# Substitutions in a minibinder against nitrogen regulatory protein P-II

The starting design was a 63-residue minibinder that laid two helices across the β-sheet of bacterial nitrogen regulatory protein P-II and paired its second strand with a strand of the target.

Target sequence: MKLVIAVVQNDDADAVIDALLEHDFRATRLASTGGFLRRGNTTLLIGVEDAQVDTVLDLIREHAVTRTRQQGPTGEVQPAAATVFVLNLEDYQRL

Starting design: SREMYEALLEYAKSIVTDLVEDAEKNGNKILTRITKKLLEKLKNRQIRMEYDDGFLVPYVRDQ

Here is the predicted structure of the unmutated complex.
Amino acid sequence: MKLVIAVVQNDDADAVIDALLEHDFRATRLASTGGFLRRGNTTLLIGVEDAQVDTVLDLIREHAVTRTRQQGPTGEVQPAAATVFVLNLEDYQRL
Amino acid sequence: SREMYEALLEYAKSIVTDLVEDAEKNGNKILTRITKKLLEKLKNRQIRMEYDDGFLVPYVRDQ
Repeated sequence: MKLVIAVVQNDDADAVIDALLEHDFRATRLASTGGFLRRGNTTLLIGVEDAQVDTVLDLIREHAVTRTRQQGPTGEVQPAAATVFVLNLEDYQRL
Repeated sequence: SREMYEALLEYAKSIVTDLVEDAEKNGNKILTRITKKLLEKLKNRQIRMEYDDGFLVPYVRDQ
């Protein structure tokens, strides 16, 4: 069992959630209560089986990166559009 | 590129620091423990970073 913690831009969050639901994954929003200067990010929690991790990553990548990857005229290196942590829940539960 | 790795590591640490705060303020003790452990692994450089066109995936390194 893996926990996927996805930090995506607010503008992309609904598209990511909808894509996950369409594939029968449940995403829970973690309410942001402060910090990091309100960078306009939404945090999603997705519990999945090990075999499903790559599918979840692909869905997030497709829906988050596409919205934020439209380059301006400068061509600058873009900040991360999505940051995704994949954690093994057994390592953190100490059972 | 060591400079890239260090910048991505600091960015990931910044994100997880905010996640710890959010989990604590939400009263989610399990998530608080998980995110604090993740922050510790980042500080100890126990995370491999994959970065591709704005998609950052820090992996916990296996023992």

The binder's first helix brought A12, I15 and V16 against target F85, while L31, I34 and L38 on its second helix covered target L30, L45, L3, Y92, F85 and L87. Binder G54 and L56 made backbone hydrogen bonds along target A81, A82 and V84, and binder F55 sat between that strand and a target helix.

All structures and effects on binding here came from computational prediction, so they are presumably sensible estimates, but none was measured.

## D52Q, F55I and L56S

This variant was expected to hurt binding relative to the starting design. Binder F55 had reached target L57, I60, R61, A82 and V84, whereas isoleucine kept only R61. Serine lost the backbone hydrogen bonds of binder L56 and its contact with target T83, and glutamine gave up the salt bridge from binder D52 to target R61. Poorer packing and strand pairing were plausible causes, though no substitution was isolated.

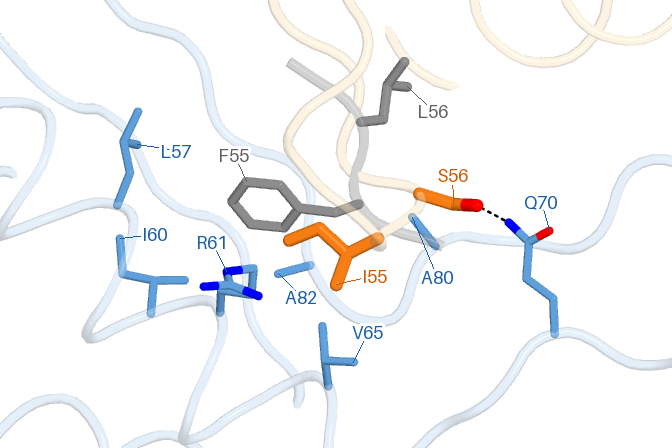
F55I and L56S near target L57, I60, R61 and A82, with old side chains in gray, new ones in orange and target residues in blue. Here and below, any dashes link polar atoms that lie close in one sampled model; only those that persist from model to model count as bonds in the text.

## R61K and D62S

Together, these substitutions were expected to help. Neither position in the binder's terminal loop held a lasting contact with the target before or after, so the contacts did not explain the gain. Both were carried into the parent sequence, the best design so far and the basis for each following comparison.

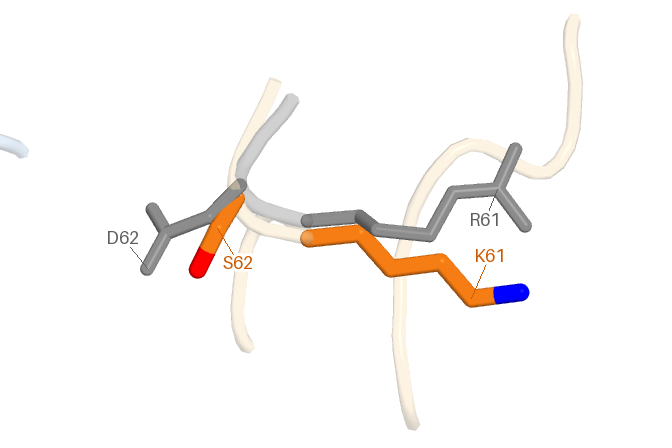
R61K and D62S on the binder, with no target residue near enough to draw.

## D18Y and G54I

The pair was expected to hurt badly. On the first helix, D18 had formed salt bridges with target R38 and R39, while tyrosine lay against target F36. In the loop before the second strand, isoleucine met target F85 in place of glycine's backbone bonds to target A81 and A82, and the binder shifted. A branched side chain may not have suited this turn, but the change at binder position 18 could also have contributed.

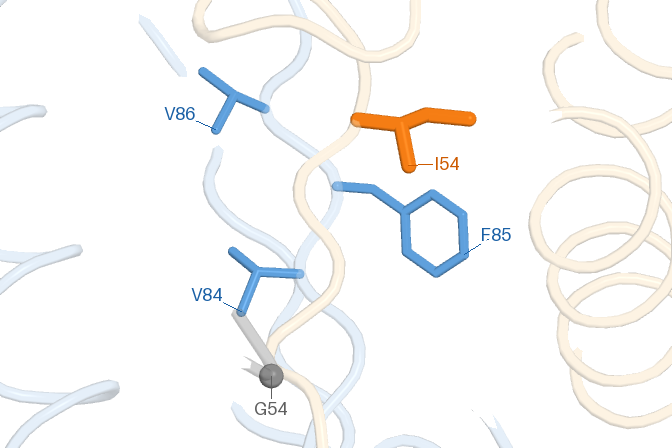
G54I near target V84, F85 and V86, with the old binder laid onto the new pose.

## L38F

Phenylalanine at this second-helix position was expected to hurt. It touched target F85 and L87, as leucine had, but binder A12 parted from target F85 and binder L31 from target L45. Although binder L19 and I34 gained contacts, the larger ring probably disturbed how the helices sat on the sheet.

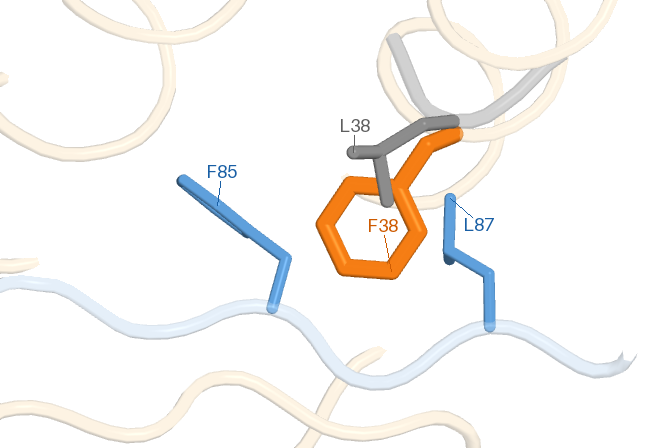
L38F beside target F85 and L87.

## D52P

Proline in the first strand was expected to hurt severely. The salt bridge to target R61 disappeared, as did the backbone bond from binder G54 to target A82 and the contact between binder I15 and target F85. Proline restricts the backbone and lacks an amide hydrogen, so it may have distorted the approach to the pairing strand.

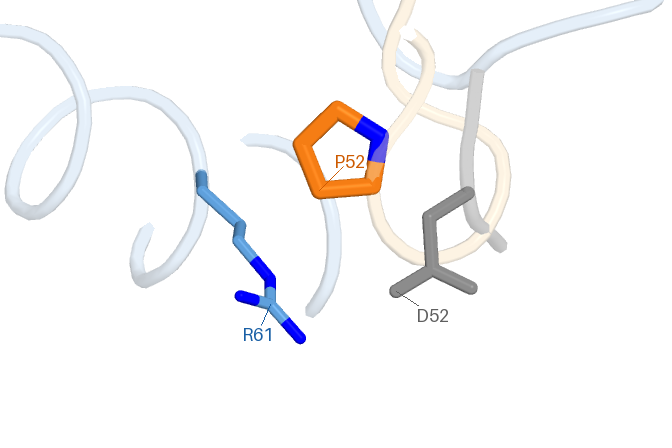
D52P beside target R61.

## R33V and Y59F

These substitutions were expected to hurt. R33 on the second helix had grazed target Y92 and R94, and Y59 on the second strand had grazed target L57; neither replacement stayed in contact. Despite some new contacts elsewhere, binder G54 lost its bond to target A82, and binder F55 left target L57 and V84, suggesting a less favorable seating of the strand.

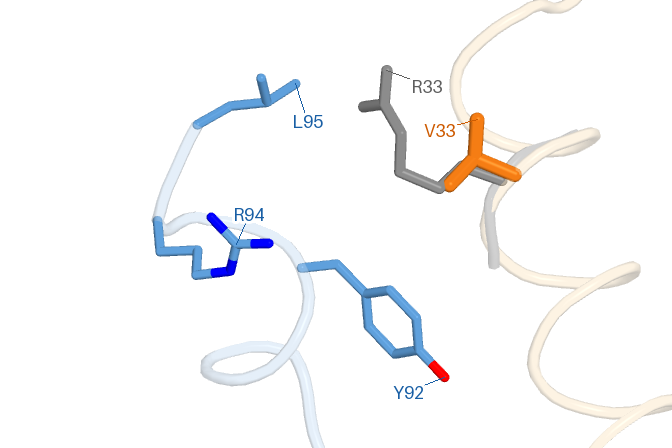
R33V near target Y92, R94 and L95.

## D18W, K25A and G54W

This combination was expected to hurt greatly. Binder W18 rested against target S32 and R38 without aspartate's salt bridges, and binder A25 scarcely reached target T33. Binder W54 lost the backbone bonds to target A81 and A82, and the binder moved. Bulky residues at binder positions 18 and 54 had again come together, so their effects could not be separated.

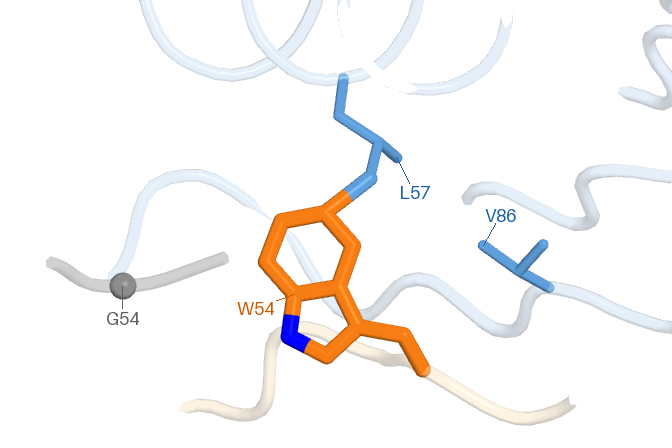
G54W near target L57 and V86, with the old binder superimposed on the new pose.

## I15V, D18G and K37Y

As a group, these were expected to help, and all entered the parent sequence. Valine on the first helix kept target V7 and F85 while exchanging target T83 for L37. Binder G18 gave up the salt bridges to target R38 and R39, which were evidently dispensable in this combination.

On the second helix, K37 had touched target Y92 but lay near the like charge of target R94. Tyrosine only brushed target D91, yet removing that repulsion may have been useful. Binder L19 also gained target V7, and binder V57 and Y59 gained target L57. No single substitution could be credited.

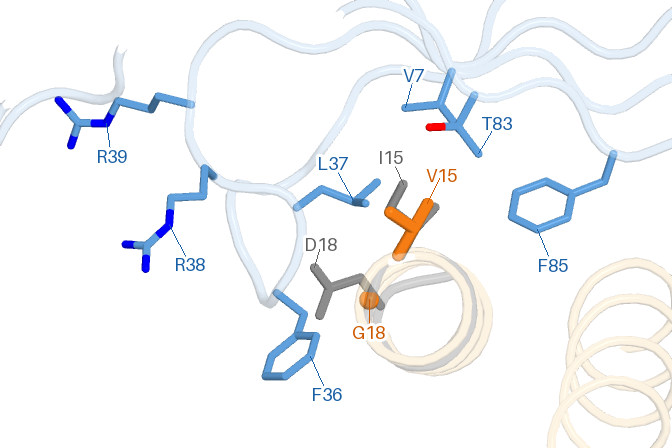
I15V and D18G among target V7, L37, R38, R39 and F85.

## V15Y, L38W and Y59F

This variant was expected to hurt by a wide margin. In the parent sequence, V15 fitted against target V7, L37 and F85, L38 against target F85 and L87, and Y59 against target L57 and V86. The variant could not be placed reliably, leaving its contacts unknown. Crowding around target F85 was a reasonable inference, consistent with L38F.

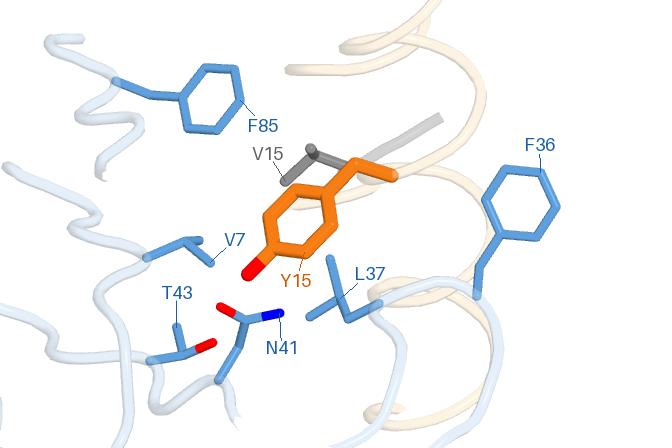
V15Y near target V7, L37, T43 and F85, with the variant laid onto the earlier design's pose.

## R33M

Methionine here was expected to hurt. Like arginine in the parent sequence, it lay against target Y92, while binder Y59 lost touch with target L57. The local contacts offered little explanation, although both replacements tried for binder R33 had removed a charged, hydrogen-bonding group.

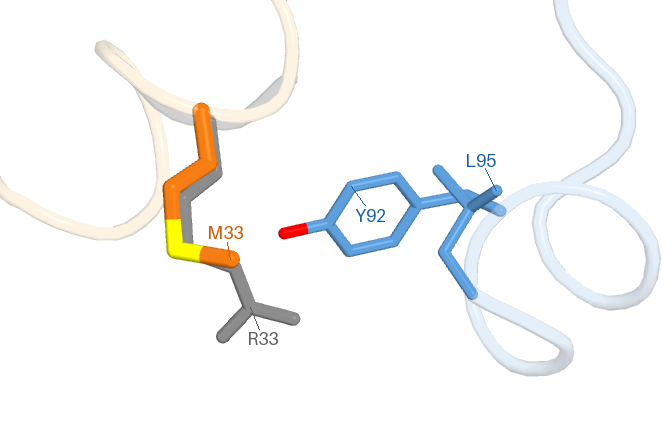
R33M beside target Y92 and L95.

## P58V

This second-strand substitution was expected to help and joined the parent sequence. Proline had touched target T83 and F85 and made a backbone hydrogen bond with target V86. Valine kept the F85 contact and the V86 bond and added a backbone bond to target V84. Valine favors strands and supplies the amide hydrogen that proline lacks, so fuller pairing probably outweighed the lost contact between binder V57 and target V84.

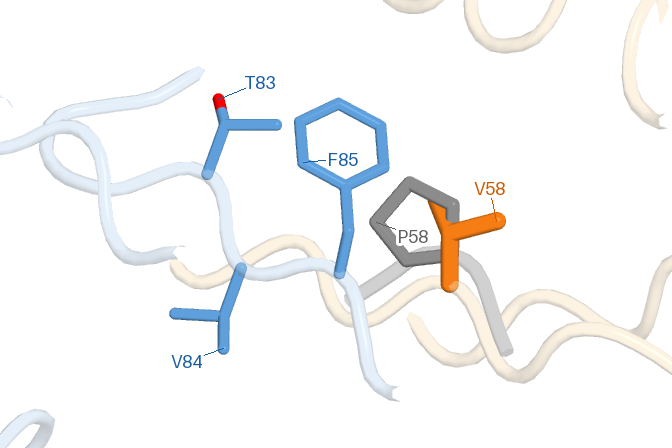
P58V alongside target T83, V84 and F85.

## A12M and V60M

The two methionines were expected to hurt. M60 preserved valine's backbone bond to target V86 and its contact with target L87. On the first helix, M12 engaged target F85 more fully than alanine had, but nearby binder V15 lost target V7 and L37. The longer side chain may have propped the helix away from that patch, though neither substitution was tried alone.

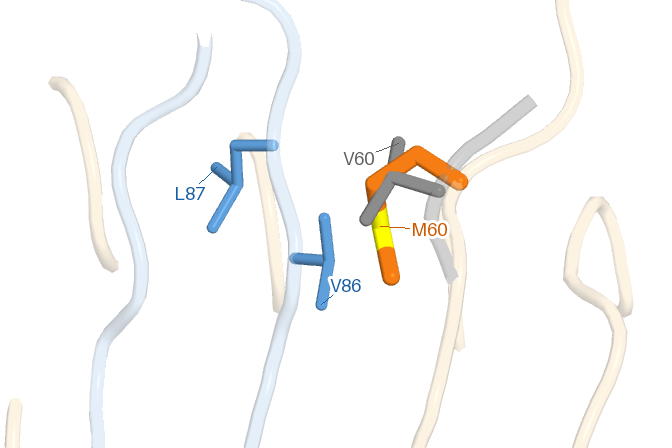
V60M beside target V86 and L87.

## V16A and K25A

Little change was expected from these first-helix substitutions. A16 retained only a glancing contact with target F85, but binder L19 now reached that ring and perhaps compensated. Binder position 25 was only marginally in touch with target T33 either way. The parent sequence was retained.

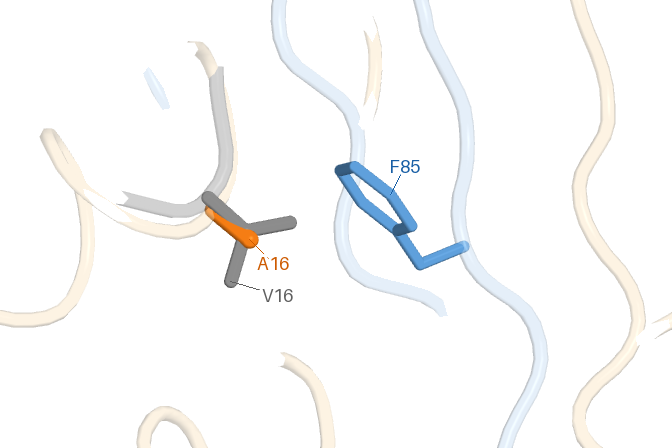
V16A beside target F85.

## E10S, S62P and Q63N

This variant was expected neither to help nor to hurt, and was not carried forward. Binder position 10 stayed clear of the target. In the terminal loop, proline removed the hydrogen bond that S62 now made with target D91, while the backbone of binder N63 formed one, possibly an even trade.

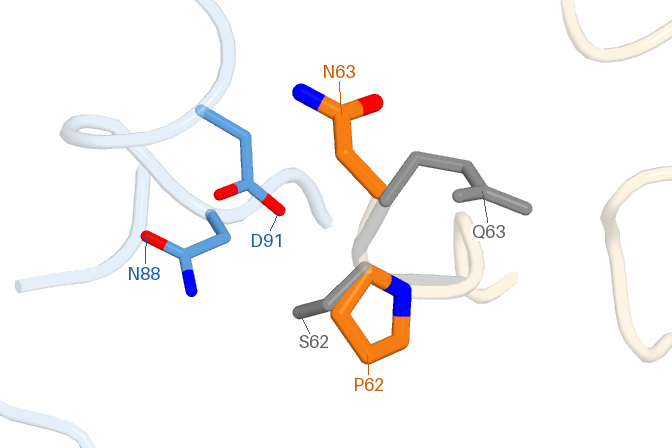
Q63N and S62P near target N88 and D91.

## D52L

Leucine was expected to leave binding about the same, and the parent sequence kept aspartate. The salt bridge to target R61 vanished with nothing in its place. That suggested the bridge mattered little, and that the large penalty for D52P had come from proline's backbone.

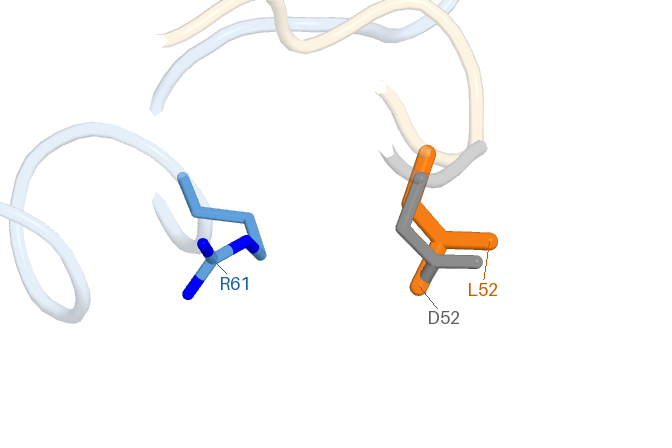
D52L near target R61.

## M4Y, D53S and Q63K

No appreciable effect was expected from this set, which was not kept. In the loop between the binder's strands, D53 had made a salt bridge and a backbone hydrogen bond with target R69; serine's backbone bonded to target T66 instead, perhaps offsetting the loss. Binder positions 4 and 63 had little or no contact before or after.

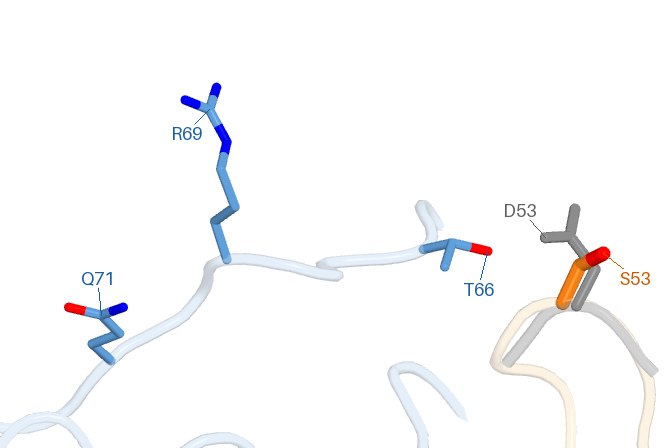
D53S near target T66, R69 and Q71.

## The final design and what the predictions favored

Final sequence: SREMYEALLEYAKSVVTGLVEDAEKNGNKILTRITKYLLEKLKNRQIRMEYDDGFLVVYVKSQ

The best design was the P58V variant, which also carried I15V, D18G, K37Y, R61K and D62S. Together these were expected to help greatly relative to the start, and the interface was predicted with confidence.

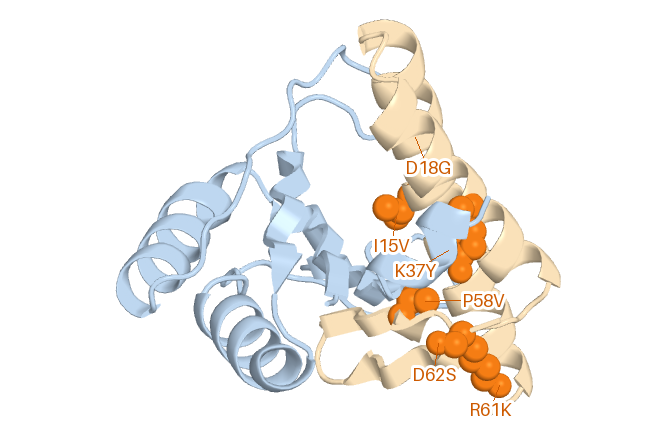
The final complex, with the target in pale blue, the binder in pale orange and side chains that differ from the start as orange spheres.

The predictions favored a binder that extended the target's sheet, with G54, L56, V58 and V60 bonding to the backbone of target A81, A82, V84 and V86. The clearest single gain came from a strand-forming residue with a free amide hydrogen at binder position 58. An aromatic side chain at binder position 55 filled the space beside target L57, I60 and R61.

On the helices, modest hydrophobic side chains were preferred: binder V15, L19 and L38 over target V7, T43 and F85, and binder L31 and I34 over target L30, L45 and L3. Binder Y37 ultimately lay against target L87, Y92 and L95, and binder R33 hydrogen-bonded to the backbone of target L95. The salt bridges from binder positions 18, 52 and 53 appeared replaceable.

The predictions disfavored proline at binder position 52, a larger ring at 38 and methionine at 33. On the evidence of combined substitutions only, they also argued against bulky residues at binder positions 12, 15, 18 and 54, and against smaller ones at 55 and 56.